Researcher: The target is the bacterial cysteine-rich CPXCG protein.

Target sequence: MSDETFDDQDEWRPEDDEAPIVASPGELTPLPYSCAACGEINETQLDLSGGYTQEYVEDCTVCCRPNILTIAVDEESLEVSISNELEYDC

Starting nanobody: QVQLVESGGGLVQAEGSLRLSCLVSGDAYRVNDVGWYRQAPGKQREFVARINNPGRENYADSVRGRFTISKDNSKKTLYLQMGSLQPEDTAVYYCRLLSLREYWGQGTQVTVSS

Structure prediction before any mutation:
Amino acid sequence: MSDETFDDQDEWRPEDDEAPIVASPGELTPLPYSCAACGEINETQLDLSGGYTQEYVEDCTVCCRPNILTIAVDEESLEVSISNELEYDC
Amino acid sequence: QVQLVESGGGLVQAEGSLRLSCLVSGDAYRVNDVGWYRQAPGKQREFVARINNPGRENYADSVRGRFTISKDNSKKTLYLQMGSLQPEDTAVYYCRLLSLREYWGQGTQVTVSS
Repeated sequence: MSDETFDDQDEWRPEDDEAPIVASPGELTPLPYSCAACGEINETQLDLSGGYTQEYVEDCTVCCRPNILTIAVDEESLEVSISNELEYDC
Repeated sequence: QVQLVESGGGLVQAEGSLRLSCLVSGDAYRVNDVGWYRQAPGKQREFVARINNPGRENYADSVRGRFTISKDNSKKTLYLQMGSLQPEDTAVYYCRLLSLREYWGQGTQVTVSS
């Protein structure tokens, strides 16, 4: 699937499609997000023991601005989604 | 594969306006956000604006009130409307998509003359 059009010999070829992030019971699942204030990549560790819908705050590791993380986990597939926004916008 | 292609850059006089476009091709699973970054000569790339999946917009302080980010999901296109441009806005502008990983475009040059 991934090789249809751009199978050139560039060593930095991106993947065509991504697999979903799937949570594992009993393990933490790393989830990337970008800080809504400074744009730097951060990572949170999802713990399923907190439920299939979670909302919590993390400070950006670079600019320290607080980001509200909203995480949803599909109860059957355990596929994970995350979004974030600033706790304080002004 | 996921690819991002910017367009709309160019030379403009101070106080002018430009609209940048970023066409996204391919399918990324779970897109967290899409956004714009810029890099002036001799400086590190800096955040400009982002829009997350629910539609929340965030802007760097230096562009707040002058730039507007938007997206058109049917065209898979991200936009940056830039107004009240100043010479300090001169940079290569990059779009970025964040999913499981980052995807970057090649950049489009914006030059603001005084």

Modeller: All structures and binding changes here are computed predictions, not measurements.

Researcher: Is Y29G/R101E an upgrade over the starting nanobody?

Modeller: No, it's a large predicted downgrade. Binder Tyr29 touches target Glu18, Pro20 and Glu79, and binder Arg101 forms a salt bridge with Glu18. Neither replacement keeps a stable contact, and three other CDR3 residues lose contacts with Glu18. Lost packing and charge repulsion are both plausible causes, but can't be separated here.

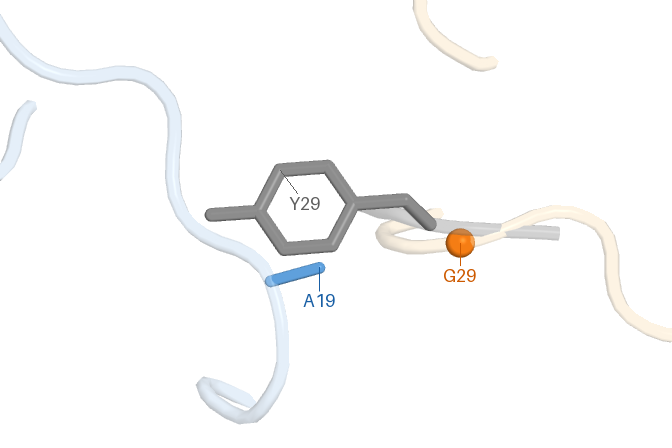
Y29G near target Ala19, with the old binder laid onto the new pose; close-ups show the old side chain gray, the new orange and target residues blue. Only one of the repeated predictions is pictured each time, with dashes for its possible hydrogen bonds; the text counts only contacts that most of the models share.

Researcher: In which direction does N32R push binding?

Modeller: Downward, in the prediction. In CDR1, Asn32 only grazes target Pro32 and Ile82. Arginine hydrogen-bonds to the first's backbone and rests against the second, but binder Asp33 loses its bond to target Ser34, and two contacts with target Glu18 go. The longer side chain may unsettle its neighbours.

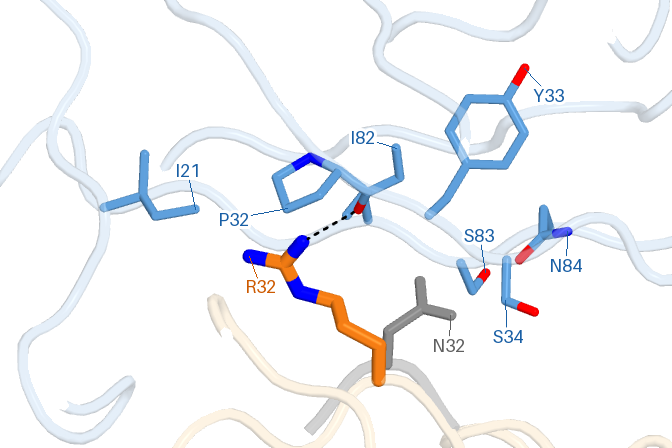
N32R beside target Pro32, Ser34 and Ile82.

Researcher: What's the binding verdict on R96S?

Modeller: Unfavorable: much weaker predicted binding. Arg96 in CDR3 hydrogen-bonds to target Ser34, and with serine the nanobody can't be placed reliably. Serine is probably too short to make that bond.

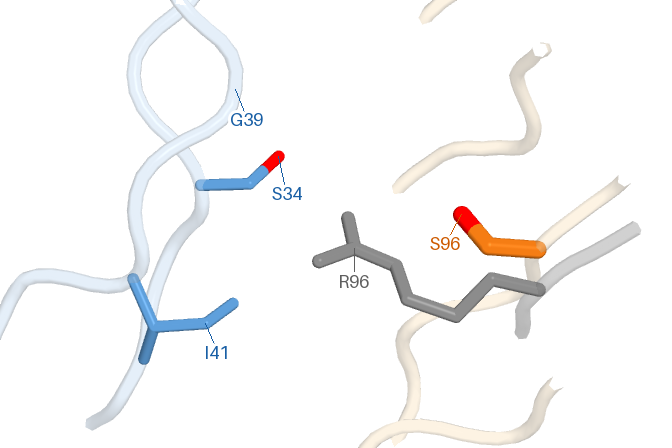
R96S with target Ser34, Gly39 and Ile41.

Researcher: Is the R30N candidate a stronger binder than its parent, or a weaker one?

Modeller: A stronger one, as modelled, so it becomes the parent. Arg30 in CDR1 lies against target Ser81, whereas asparagine hydrogen-bonds to the backbones of target Ile21 and Val80. Its short amide, both donor and acceptor, seems suited to linking these segments. That apparently outweighs losing binder Tyr29's bond to target Glu79 and binder Arg101's salt bridge.

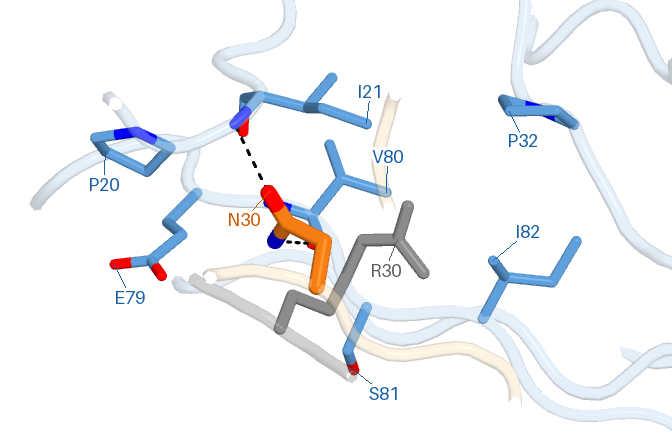
R30N among target Ile21, Val80 and Ser81.

Researcher: Does N52R/R96K cost us any binding?

Modeller: Yes, a great deal of predicted binding is lost. Binder Asn52, in CDR2, bonds to target Asn84's backbone, and binder Arg96 to target Ser34. This candidate has no dependable binding arrangement, despite keeping the charge at 96. Either mutation could be responsible.

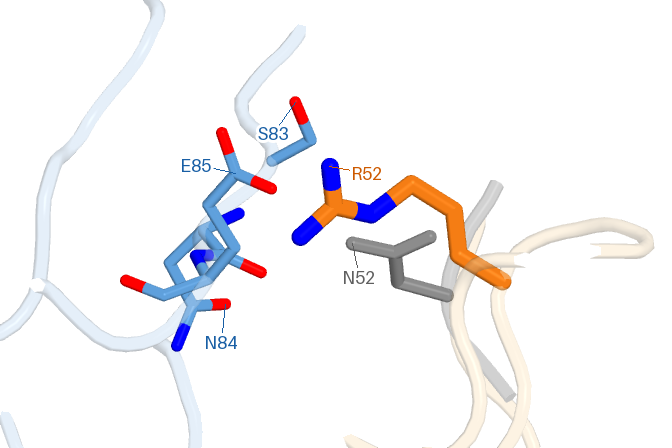
N52R laid onto the parent's pose, near target Ser83, Asn84 and Glu85.

Researcher: Is L100N an upgrade over the parent?

Modeller: No, it's a steep computed downgrade. Leu100 in CDR3 nestles against target Glu18 and Ile21, and asparagine leaves the docking uncertain. A polar amide is probably a poor partner for that isoleucine.

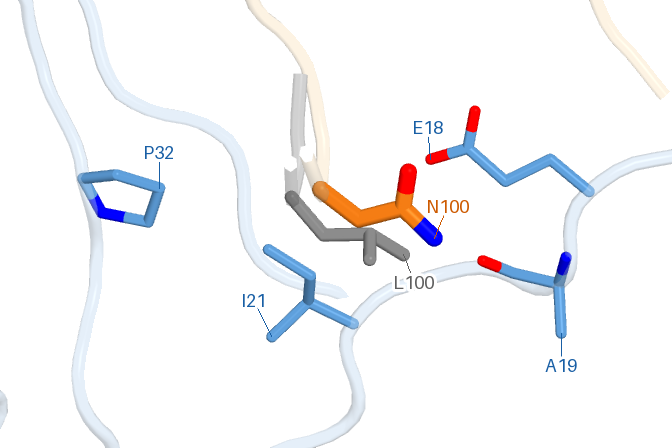
L100N laid onto the parent's pose, near target Glu18 and Ile21.

Researcher: Which way does Y29K push binding?

Modeller: Nowhere much; predicted binding stays put, and so does the parent. Tyr29 in CDR1 lies along target Glu18, Ala19 and Pro20, and lysine still covers the last two. Its long hydrocarbon stem may stand in for the ring.

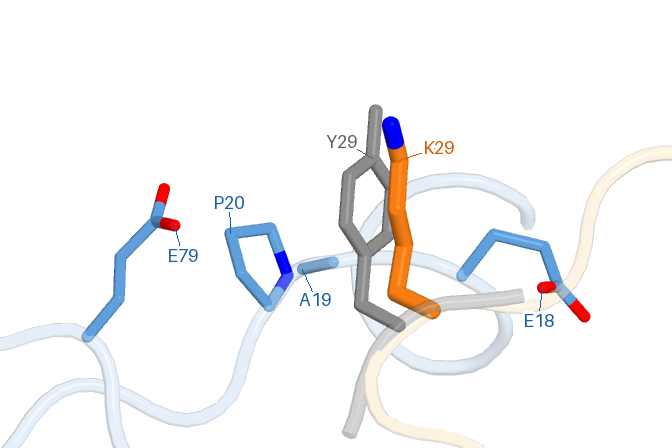
Y29K with target Glu18, Ala19, Pro20 and Glu79.

Researcher: What's the verdict on P54R/L100I?

Modeller: Favorable: stronger predicted binding, and both mutations carry forward. Each keeps its predecessor's partners: target Ser83 for Arg54 in CDR2, and target Glu18 and Ile21 for Ile100 in CDR3. Binder Asn53, however, gains hydrogen bonds to target Ser83 and the Ile82 backbone. Removing proline might let CDR2 settle closer, but neither mutation can be credited alone.

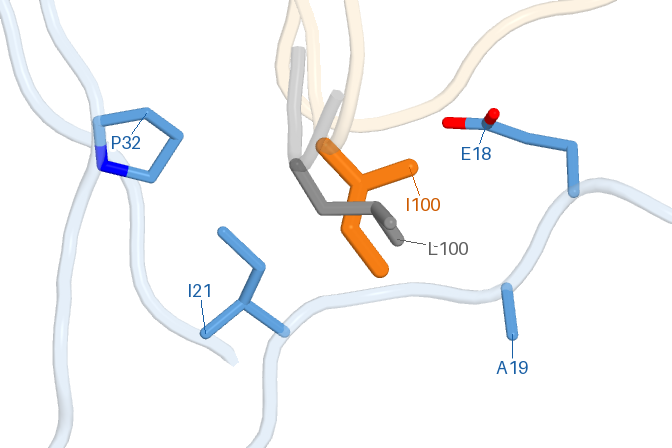
L100I beside target Glu18, Ala19, Ile21 and Pro32.

Researcher: Does A28I make a stronger binder or a weaker one?

Modeller: Neither; it's expected to bind about equally, and isn't kept. At this CDR1 position both side chains only skim target Glu18, so the extra hydrophobic bulk seems to find nothing to cover.

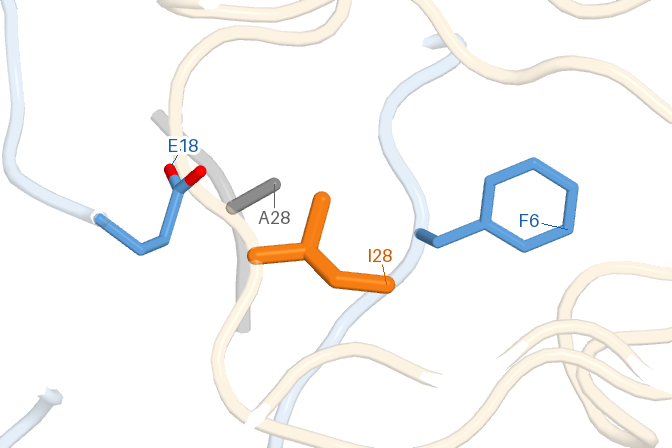
A28I with target Phe6 and Glu18.

Researcher: Does Y29F cost us anything?

Modeller: Yes, modelled binding drops. Binder Tyr29 makes a backbone hydrogen bond to target Glu18 and covers Glu18 through Pro20. Phenylalanine holds no lasting contact, and binder Asn30, Asp33 and Asn53 each lose a hydrogen bond. Since lysine is tolerated, a polar tip may matter, though the contacts don't show why.

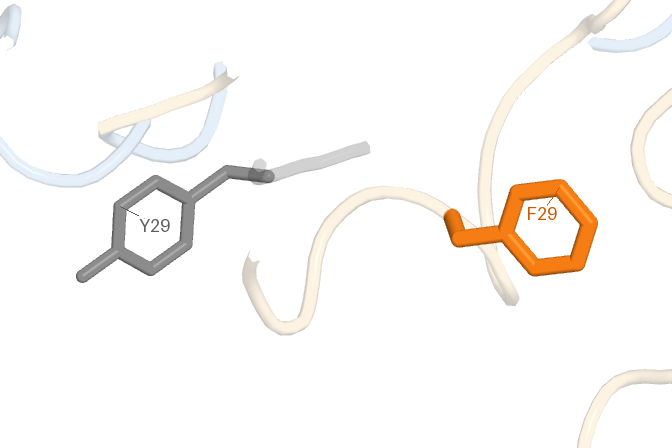
Y29F, with the old binder laid onto the new pose and no target residue close enough to draw.

Researcher: Is L98T an upgrade?

Modeller: No, it's a predicted sideways move, so leucine stays. Leu98 in CDR3 sits against target Tyr33, Ser34 and Ile41, while the smaller threonine just brushes the last two. Binder Arg50 and Glu102 also lose a contact each, but binder Asn32 and Arg96 gain bonds to the target backbone, which may compensate.

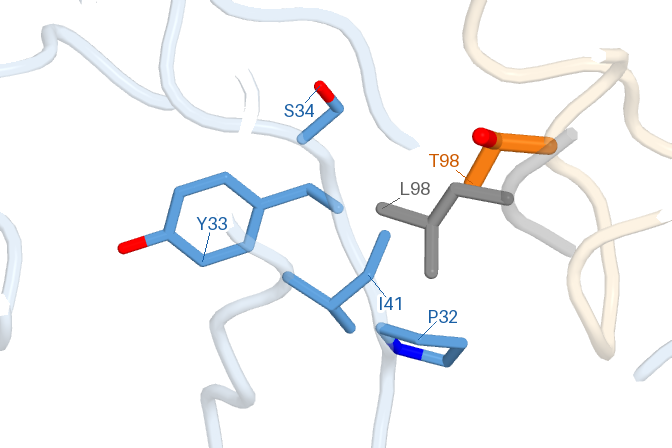
L98T beside target Tyr33, Ser34 and Ile41.

Researcher: In which direction does I100E move binding?

Modeller: Sharply downward, by the prediction. Binder Ile100 presses against target Glu18 and Ile21, and with glutamate no trustworthy complex emerges. A negative charge probably suits neither the acidic neighbour nor the hydrophobic one.

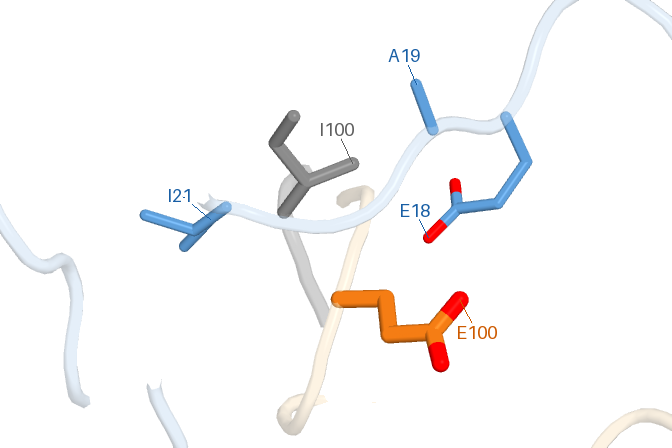
I100E laid onto the parent's pose, near target Glu18, Ala19 and Ile21.

Researcher: What's the binding verdict on N58R?

Modeller: Unfavorable: far weaker computed binding. Asn58 in CDR2 fits against target Ala36, and the arginine candidate has no clear placement. Crowding is a possible reason, even though the target's overall acidity might seem to invite positive charge.

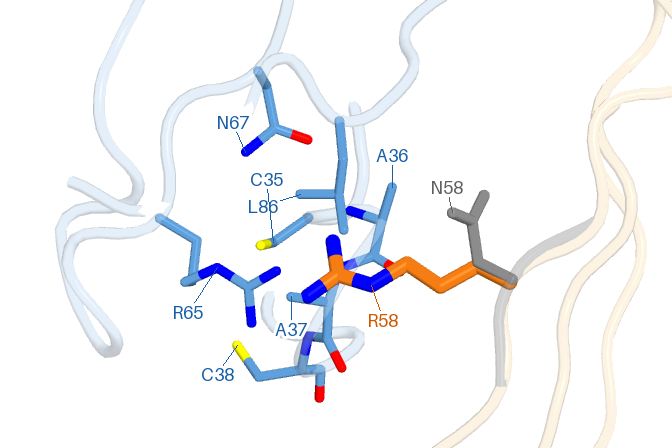
N58R laid onto the parent's pose, near target Ala36, Ala37, Cys38 and Arg65.

Researcher: Is R101T stronger than the parent, or weaker?

Modeller: Much weaker, as predicted. In this parent, Arg101 in CDR3 again forms a salt bridge with target Glu18. Threonine makes no persistent contact, the nanobody shifts, and its bonds to target Val80 and Ser83 disappear. A long, positive side chain may help hold it against the acidic loop.

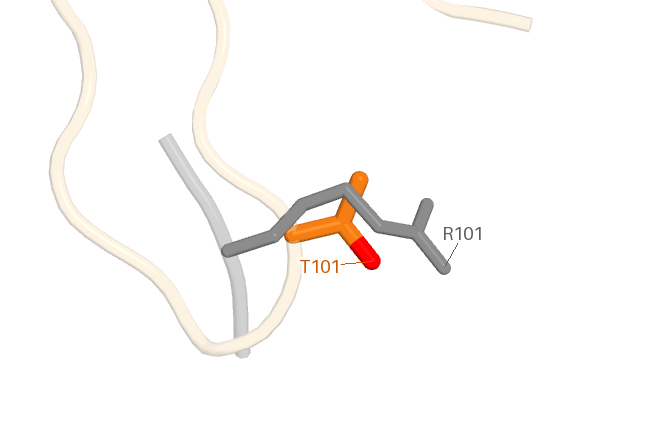
R101T, with the old binder laid onto the new pose and no target residue close enough to draw.

Researcher: Does N53W cost us binding?

Modeller: Yes, predicted binding falls. Asn53 in CDR2 hydrogen-bonds to target Ser83 and the Ile82 backbone. Tryptophan keeps the backbone bond and adds packing against Ile82, and binder Gln1 now touches target Asp16. Those gains apparently don't repay the missing Ser83 bond.

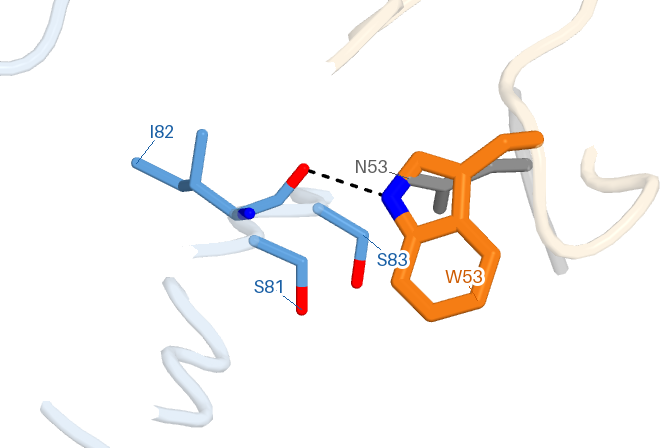
N53W with target Ser81, Ile82 and Ser83.

Researcher: Is D27H an upgrade over the parent?

Modeller: Yes, it's a predicted upgrade, and becomes the parent. Asp27 in CDR1 hardly reaches target Glu18, and histidine only brushes that residue and Asp16. Removing a negative charge near them may ease repulsion. The benefit could also be indirect, since binder Asn32 gains packing against target Tyr33 and a bond to the Ser34 backbone.

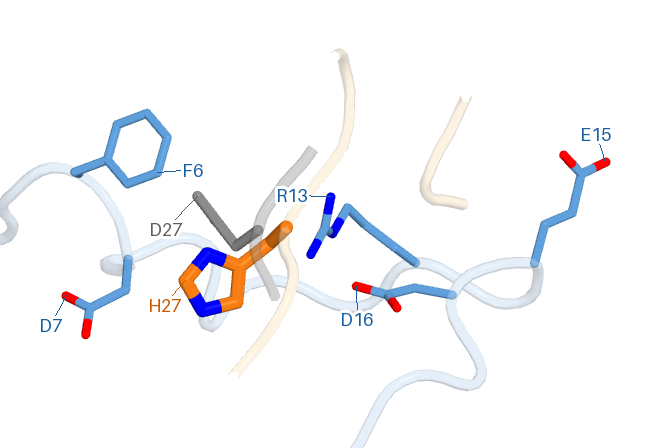
D27H near target Phe6, Asp7, Arg13, Glu15 and Asp16.

Researcher: Which way does N53Q push binding?

Modeller: Downward, as modelled. Glutamine keeps the bond to target Ile82's backbone but, like tryptophan, loses the one to Ser83. Binder Asn32 also loses its bond to target Ser34. The amide is unchanged, so the extra carbon probably spoils its placement.

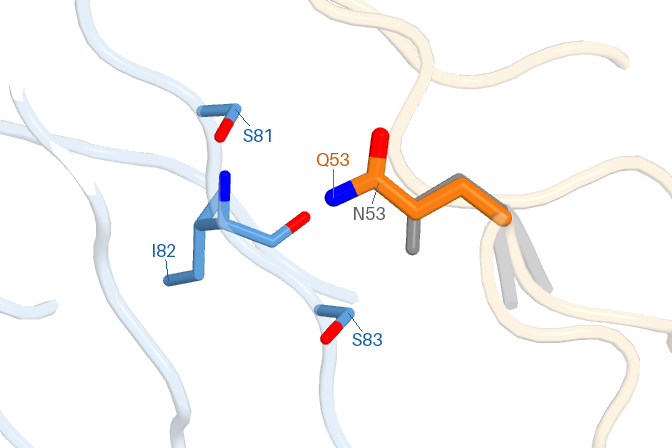
N53Q with target Ser81, Ile82 and Ser83.

Researcher: Which candidate is best overall?

Modeller: The one carrying D27H/R30N/P54R/L100I. It's predicted to bind far better than the starting nanobody, with a confidently modelled interface.

Its sequence: QVQLVESGGGLVQAEGSLRLSCLVSGHAYNVNDVGWYRQAPGKQREFVARINNRGRENYADSVRGRFTISKDNSKKTLYLQMGSLQPEDTAVYYCRLLSIREYWGQGTQVTVSS

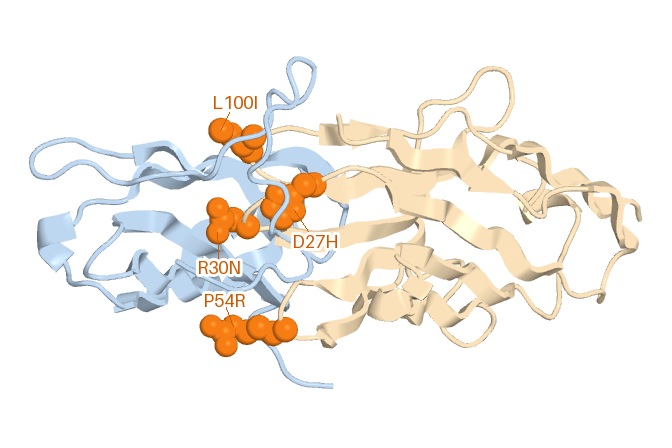
The final complex, with the target pale blue, the binder pale orange and side chains that differ from the start as orange spheres.

Researcher: What does this target want from a binder?

Modeller: The predictions favor short hydrogen-bonding side chains along the target strand from Val80 to Asn84. Binder asparagines 30, 32, 52 and 53 all reach its backbone, and the larger residues tried alone at 30, 32 and 53 fare worse.

Facing the target's acidic loop, they favor Tyr29, with lysine tolerated, histidine over aspartate at 27, and a branched hydrophobic residue at 100. They also favor Arg101, which pairs with target Asp17 in the final complex. Binder Arg96 is preferred beside target Ser34, while position 98 accepts threonine. The binder's framework Tyr37 and Phe47 and its Arg56 salt bridge to target Glu85 also belong to the interface, but are untested.

The predictions argue against asparagine or glutamate at binder position 100, phenylalanine at 29, arginine at 58, and short replacements for the arginines at 96 and 101.